The binder covers a mostly helical face of a bacterial plasmid stabilisation system protein, along with the edge of a neighbouring strand. This surface combines a hydrophobic patch with a run of charged and polar side chains.

Target sequence: MYLVELMPKAIKDLKNIPKPQARKIVDKIQVLENGLTGNIKKLTNFSPEYRLRIGNYRVLFEIEDHTILIYRVLHRKTAYTQR

Starting antibody Fv: VH: EVQLVESGGGLVQPGGSLRLSCAASGFPMIIHQMNWVRQAPGKGLEWVGEILQFVGDYTTHYAESVKGRFTISRDDSKNSLYLQMNSLKTEDTAVYYCARYVAIQRRPLAFAYSLYPWGQGTTVTVSS VL: DIVMTQTPLSLSVTPGQPASISCKSSQSLLDSNGLTQLNWVLQKPGQSPQRLIYEISNRASGVPDRFSGSGSGTDFTLKISRVEAEDVGVYYCMQLVSLITFGQGTKLEIK

Modelled complex:
């Protein structure tokens, strides 16, 4: 059982995604409350450290204790370009 | 430990107004559609209305019996849901529940839905 | 609005015996993703409603396996294989394919 929090940039990211896709992403984020399921990968030398794949989108997050912190929701083309 | 707690119920005269609150804890309300459901004394459950989450632009929908009189709102920064009830009628007498709309993944992009959790309810009595 | 019709409205059962509750919808509950959004909800005496079954046949967490749901299209059934004293309450079917509507409820009592 996890507490899920959306960080301010993740909220902004979601507002800029077409509504049908954003709704499915939000539904999938809800599922994380019950466990780390789905297409999740731990990224080497990257922050945020975890990525959940949903279609063409990537949800970037960290886990601190029992809290999942959702930092970004980015299109696959831009998800890993942070420096 | 997801929990919803309603408050604000009481006795009000016909034509009066009352505002109910629903405090959410143990989950971030911002990603959930929320609902109000009521139950008149000795009767079944009646859906009152819904408010979508921020990606749904906080759109509201209402049962015909309350449309134009009731307004659902939310404050995600306070993890709180509200029901403003105006022009109250005796038939609005009920226990009012808030309930969280949840998604259960069945396939990668297909979800079943349910209401969980439900609050304990708050009683509204509309009587002269 | 989608009308949900339950039968019977009241059911009195000897402990250990099966129970069956029917729910019919005025139109299909199939959504655009191929899922049928039919739930069963239980309200025990003096308690708030609680989730019992979602998407026709899936038991919510903590629901005993003596509860089973079935059906398709517009016809749905909730079965309790052997009724126990803790099963008393009012059972509602509920659709979530459009604006939520409930059946009238079925009151289950022990003889």
């Amino acid at each position: 059982m996890y507490l899920v929090e959306l960080m301010p940039k993740a909220i902004k990211d979601l507002k800029n995604i077409p509504k049908p896709q954003a709704r499915k992403i939000v539904d999938k984020i809800q599922v994380l409350e019950n466990g780390l399921t789905g297409n999740i990968k731990k990224l080497t030398n990257f922050s945020p450290e975890y990525r959940l794949r949903i279609g063409n989108y990537r949800v970037l997050f960290e886990i601190e204790d029992h809290t999942i912190l959702i930092y970004r929701v980015l299109h696959r083309k831009t998800a890993y370009t942070q420096r | 430990e997801v929990q919803l707690v309603e408050s604000g119920g009481g006795l009000v005269q016909p034509g009066g107004s009352l505002r109910l609150s629903c405090a959410a804890s143990g989950f971030p309300m911002i990603i959930h559609q929320m609902n109000w459901v009521r139950q008149a004394p000795g009767k079944g459950l009646e859906w009152v209305g819904e408010i979508l989450q921020f990606v749904g632009d906080y759109t509201t929908h209402y049962a015909e019996s309350v449309k134009g009189r009731f307004t659902i709102s939310r404050d995600d920064s306070k993890n709180s849901l509200y029901l403003q009830m105006n022009s109250l009628k005796t038939e609005d007498t009920a226990v009012y529940y808030c309930a969280r709309y949840v998604a259960i993944q069945r396939r990668p992009l297909a979800f079943a839905y349910s209401l969980y959790p439900w609050g304990q309810g708050t009683t509204v009595t509309v009587s002269s | 609005d989608i009308v949900m019709t339950q039968t019977p409205l009241s059911l009195s059962v000897t402990p250990g015996q099966p129970a069956s509750i029917s729910c019919k919808s005025s139109q299909s509950l199939l959504d655009s993703n191929g899922l049928t959004q039919l739930n069963w909800v239980l309200q025990k005496p003096g308690q708030s409603p609680q989730r019992l079954i979602y998407e026709i046949s899936n038991r919510a967490s903590g629901v005993p396996d003596r509860f089973s749901g079935s059906g398709s299209g517009t016809d749905f059934t909730l079965k309790i294989s052997r009724v126990e004293a803790e099963d008393v309450g009012v059972y509602y079917c509920m659709q979530l394919v459009s604006l939520i509507t409930f059946g009238q409820g079925t009151k289950l009592e022990i003889k």

Residues are numbered sequentially along each chain, not by an antibody scheme. All structures and changes in binding described here are computed predictions, with nothing measured at the bench.

In the starting model, heavy CDR-H1 and CDR-H2 cover target Val4, Leu6, Ile11, Leu14 and Val26, while CDR-H3 meets target Asp27, Lys28, Gln30 and Glu33. Each variant is compared with the parent sequence, the best design up to that point.

## Variant 1: heavy I30F and F54N

Heavy I30F with F54N gives a large predicted loss. Heavy Phe54 lies against target Leu6, Ile11, Leu14 and Lys15, whereas Asn54 leaves that patch and hydrogen bonds to target Lys19. Heavy Phe30 extends from target Ile11 to Leu14 and Lys15, but the pose shifts and CDR-H3 gives up contacts with target Asp27 and Lys28. Removing the ring at 54 is a plausible cause, though the bulk at 30 may contribute. The parent sequence stays.

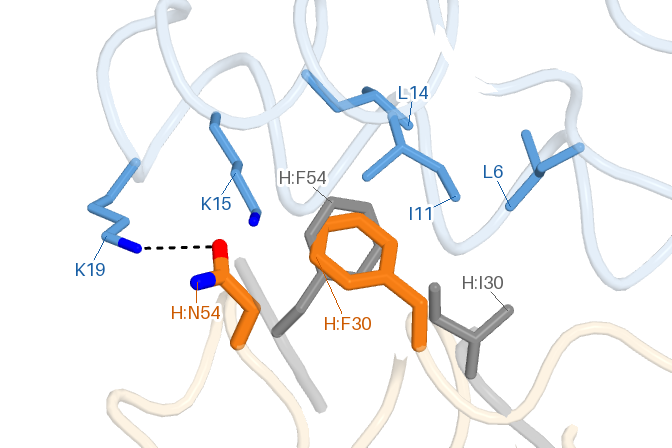
Heavy F54N and I30F, with old side chains in gray, new ones in orange, and target Leu6, Ile11, Leu14, Lys15 and Lys19 in blue. Each close-up shows one of several predicted models, with close polar atoms joined by dashes; a bond that most other predictions lack is treated as absent in the text.

## Variant 2: heavy P28A and D57T

Pairing heavy P28A with D57T leads to a predicted loss. Heavy Pro28 rests on target Val4, which Ala28 only grazes, and Thr57 cannot replace the salt bridge from Asp57 to target Lys19. CDR-H1 finds some new contacts, but heavy Phe54 slips off target Leu6 and Ile11. Either substitution could be responsible, and neither is kept.

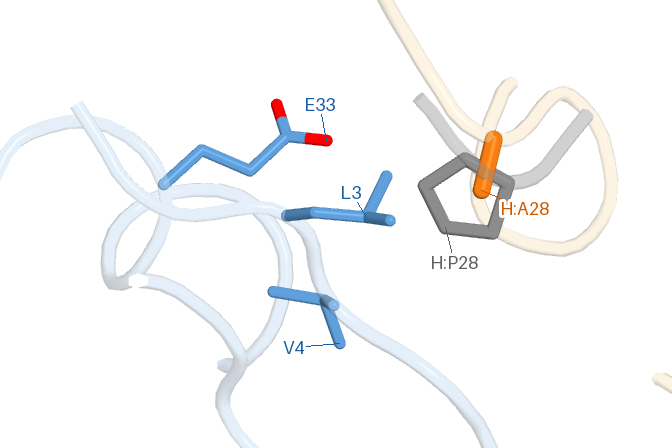
Heavy P28A beside target Leu3, Val4 and Glu33.

## Variant 3: heavy F111D and Y113W

For heavy F111D with Y113W, the predicted loss is large. In the parent sequence, heavy Phe111 covers target Asp27 and Lys28, and heavy Tyr113 hydrogen bonds to the same aspartate. The variant cannot be placed reliably, so its contacts are unknown. A new carboxylate may repel target Asp27, or the larger tryptophan may not fit. Both are dropped.

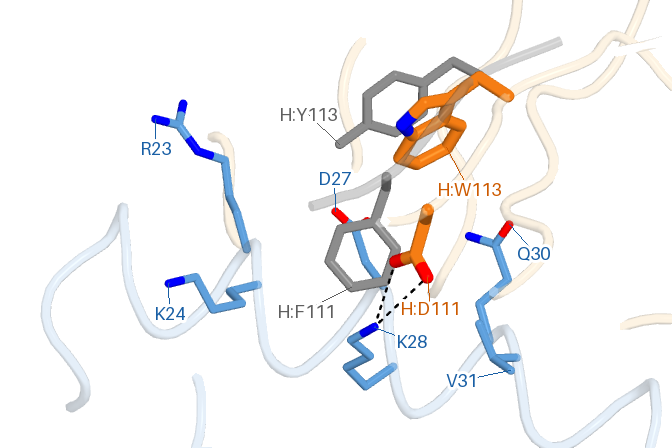
Heavy F111D and Y113W among target Arg23, Lys24, Asp27, Lys28, Gln30 and Val31.

## Variant 4: heavy I30E and H32E

Heavy I30E and H32E together produce a large predicted loss. Heavy Ile30 normally contacts target Ile11, and heavy His32 contacts target Gln30. With the glutamates, no dependable binding pose emerges. Burying charge at the hydrophobic patch, or bringing it near target Glu33, could explain this. The parent sequence is retained.

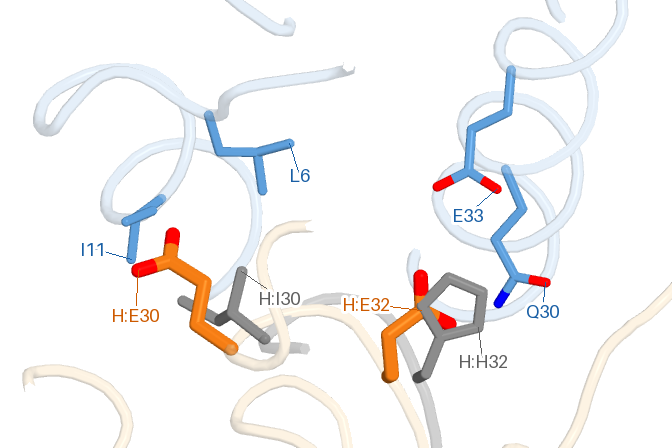
Heavy I30E and H32E laid onto the parent's pose, with target Leu6, Ile11, Gln30 and Glu33.

## Variant 5: heavy H32F and light N33D

Combining heavy H32F with light N33D yields a predicted gain. Heavy Phe32 sits against target Gln30 as histidine does. Light Asn33 hardly reaches target Lys24, but Asp33 forms a salt bridge with it. That lysine also gains a backbone hydrogen bond with heavy Leu109 and packing from heavy Phe111. This suggests a benefit from charge pairing, although the substitutions are not tested separately. Both enter the parent sequence.

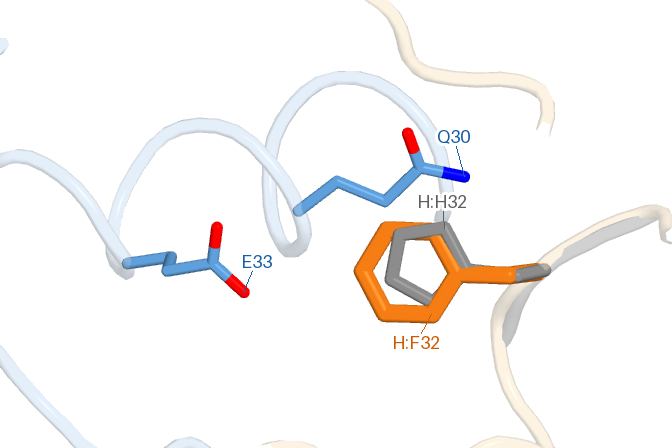
Heavy H32F next to target Gln30 and Glu33.

## Variant 6: heavy R100L

On its own, heavy R100L causes a large predicted loss. Heavy Arg100 forms a salt bridge with target Glu33, while the shorter, uncharged leucine makes no lasting contact with the target. Heavy Gln105 also loses its packing against target Val31. The charge pair appears to be an important anchor, and arginine stays.

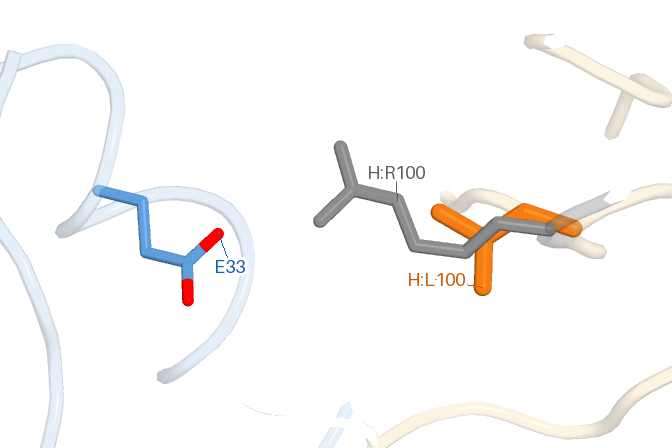
Heavy R100L opposite target Glu33.

## Variant 7: heavy Q105E

Heavy Q105E brings a predicted gain. Heavy Gln105 hydrogen bonds to target Lys28 and lies against both it and Val31. Glutamate no longer leans on the valine, but stays against the lysine and forms a salt bridge with it. Heavy Leu109 also settles onto target Ile54. A complementary charge on a side chain of similar shape probably helps, and Glu105 is carried forward.

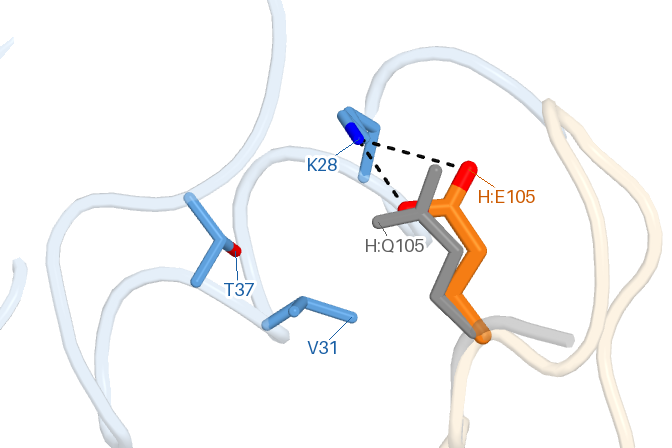
Heavy Q105E with target Lys28, Val31 and Thr37.

## Variant 8: heavy A110S

With heavy A110S, predicted binding is essentially unchanged. Alanine and serine both merely brush target Lys24, so the added hydroxyl seems to find no useful partner. The parent sequence keeps alanine.

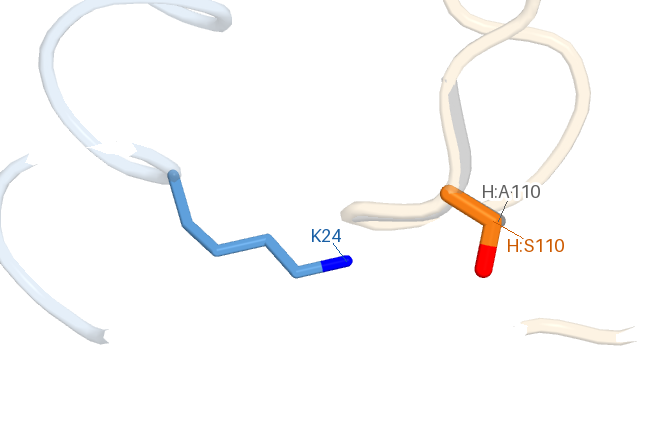
Heavy A110S near target Lys24.

## Variant 9: heavy I31Y and V55M

Heavy I31Y plus V55M results in a large predicted loss. Heavy Ile31 nestles among target Leu6, Val26 and Gln30, with a backbone hydrogen bond to the glutamine, and heavy Val55 meets target Ala22 and Val26. The variant has no trustworthy pose. These sites may be too tight for larger side chains, but the effect cannot be assigned to either one. Neither substitution is adopted.

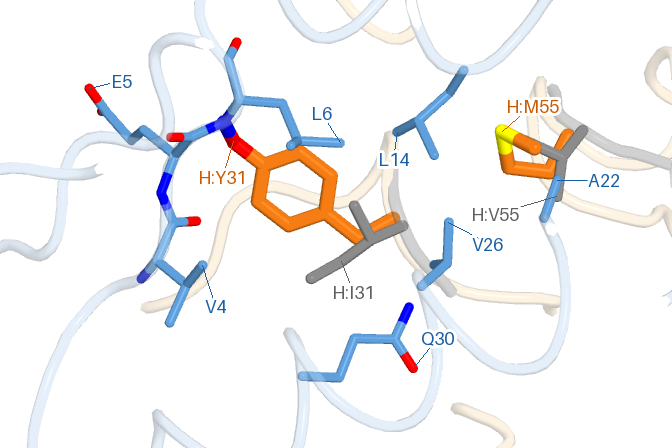
Heavy I31Y and V55M amid target residues including Leu6, Leu14, Ala22, Val26 and Gln30.

## Variant 10: heavy Y101T

Heavy Y101T is neutral in the prediction. Heavy Tyr101 only skims target Arg23 and Gln30, and threonine keeps a faint contact with the latter. Heavy Val55 picks up packing against target Arg23. The ring appears to add little to the interface, and the parent sequence stands.

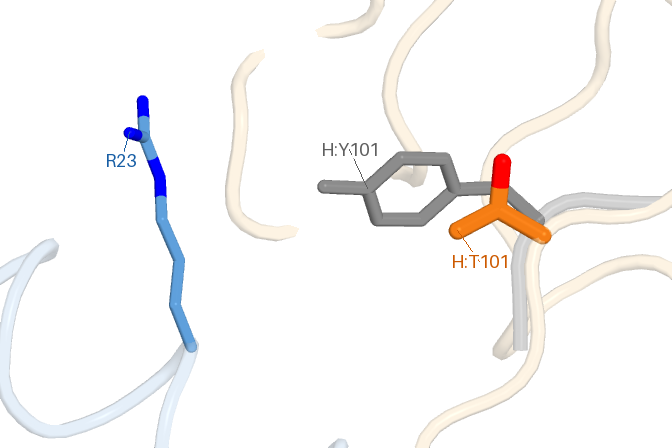
Heavy Y101T alongside target Arg23.

## Variant 11: heavy I30L and Q53Y

Heavy I30L together with Q53Y registers a predicted gain. Heavy Leu30 preserves the isoleucine's contact with target Ile11. Heavy Gln53 is only marginally in touch with target Arg23 and Val26, whereas Tyr53 packs against Val26, taking over from heavy Val55. An aromatic ring may cover this hydrophobic side chain better, though a contribution from the leucine cannot be excluded. Both substitutions join the parent sequence.

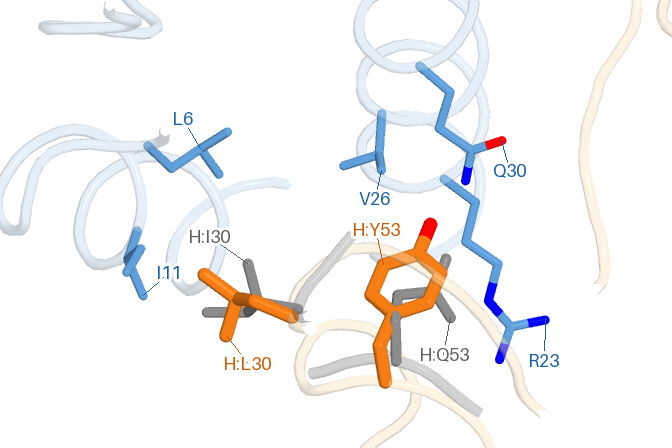
Heavy Q53Y and I30L with target Leu6, Ile11, Arg23, Val26 and Gln30.

## Variant 12: heavy A110S

Heavy A110S, now on the updated parent sequence, again makes no appreciable predicted difference. Either side chain lies at the fringe of target Lys24, and alanine remains.

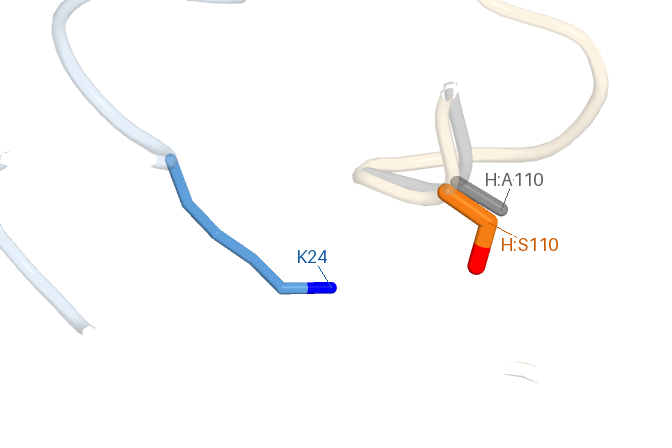
Heavy A110S beside target Lys24.

## Variant 13: heavy R100F and A103L

The heavy R100F and A103L pair shows a predicted loss. Heavy Phe100 forfeits the salt bridge to target Glu33 and finds no stable replacement. Heavy Leu103 keeps the alanine's contact with target Asp27 and packs against Gln30, but the backbone hydrogen bond to that glutamine disappears. The loss is milder than with R100L, but the parent sequences differ, so Leu103 cannot be said to compensate. The variant is set aside.

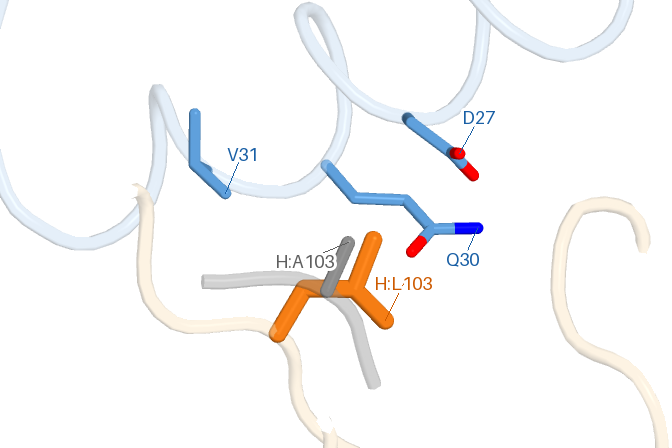
Heavy A103L with target Asp27, Gln30 and Val31.

## Variant 14: heavy E105Q

The reversal heavy E105Q leaves predicted binding about level. The salt bridge to target Lys28 becomes a hydrogen bond again, packing against target Val31 returns, and heavy Leu109 leaves target Ile54. These contacts do not explain why the gain in variant 7 has no matching loss here. Glutamate stays, though its advantage may depend on the surrounding sequence.

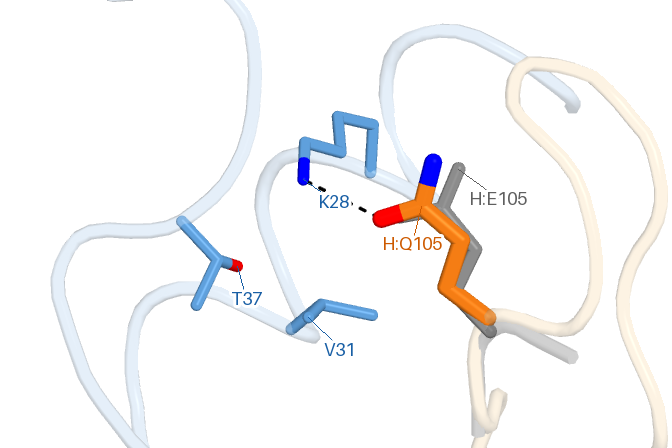
Heavy E105Q near target Lys28, Val31 and Thr37.

## Variant 15: heavy G26M and Y113P

Heavy G26M with Y113P gives neither a clear predicted gain nor a loss. Heavy Met26, like glycine, scarcely meets target Leu3. Heavy Pro113 gives up the tyrosine's hydrogen bond and packing with target Asp27, while heavy Leu30 gains contact with target Leu6. The tyrosine's contacts therefore look dispensable, unless other changes offset their removal. The parent sequence is unchanged.

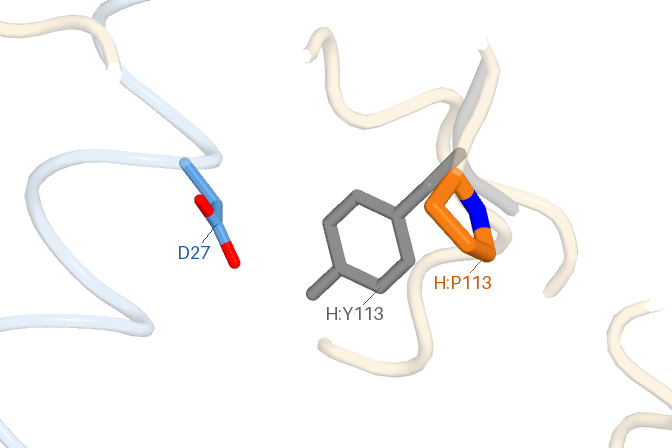
Heavy Y113P next to target Asp27.

## The best design

Variant 11 ranks best, with a large predicted gain over the start and a confidently modelled interface. It carries heavy I30L, H32F, Q53Y and Q105E, plus light N33D.

Final sequence: VH: EVQLVESGGGLVQPGGSLRLSCAASGFPMLIFQMNWVRQAPGKGLEWVGEILYFVGDYTTHYAESVKGRFTISRDDSKNSLYLQMNSLKTEDTAVYYCARYVAIERRPLAFAYSLYPWGQGTTVTVSS VL: DIVMTQTPLSLSVTPGQPASISCKSSQSLLDSDGLTQLNWVLQKPGQSPQRLIYEISNRASGVPDRFSGSGSGTDFTLKISRVEAEDVGVYYCMQLVSLITFGQGTKLEIK

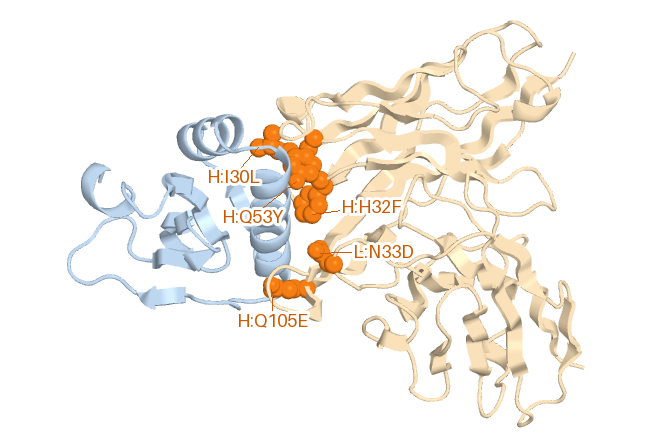
The final complex, with the target in pale blue, the binder in pale orange and side chains that differ from the start as orange spheres.

## What this target wants

The predictions favor hydrophobic cover over target Leu6, Ile11, Leu14 and Val26, with aliphatic side chains at heavy 30 and 31 and aromatic rings at heavy 53 and 54. Around them, heavy Pro28 rests on the target's strand, heavy Phe32 on target Gln30, and the compact heavy Val55 on target Ala22 and Arg23. These preferences come from paired substitutions, so each is tentative.

At the charged surface, the predictions favor opposite charges. The clearest case is heavy Arg100 against target Glu33. Acidic side chains suit the target's lysines: heavy Asp57 for Lys19, light Asp33 for Lys24 and heavy Glu105 for Lys28, although glutamine serves about as well at 105 in the best design. Heavy Ala103 and Phe111 pack along this helix, while heavy 26, 101, 110 and 113 tolerate the substitutions in the neutral variants.

The predicted losses argue most directly against replacing heavy Arg100 with a hydrophobic residue. They also caution against polar or acidic side chains on the hydrophobic patch, added bulk at heavy 31 and 55 together, and an acid facing target Asp27.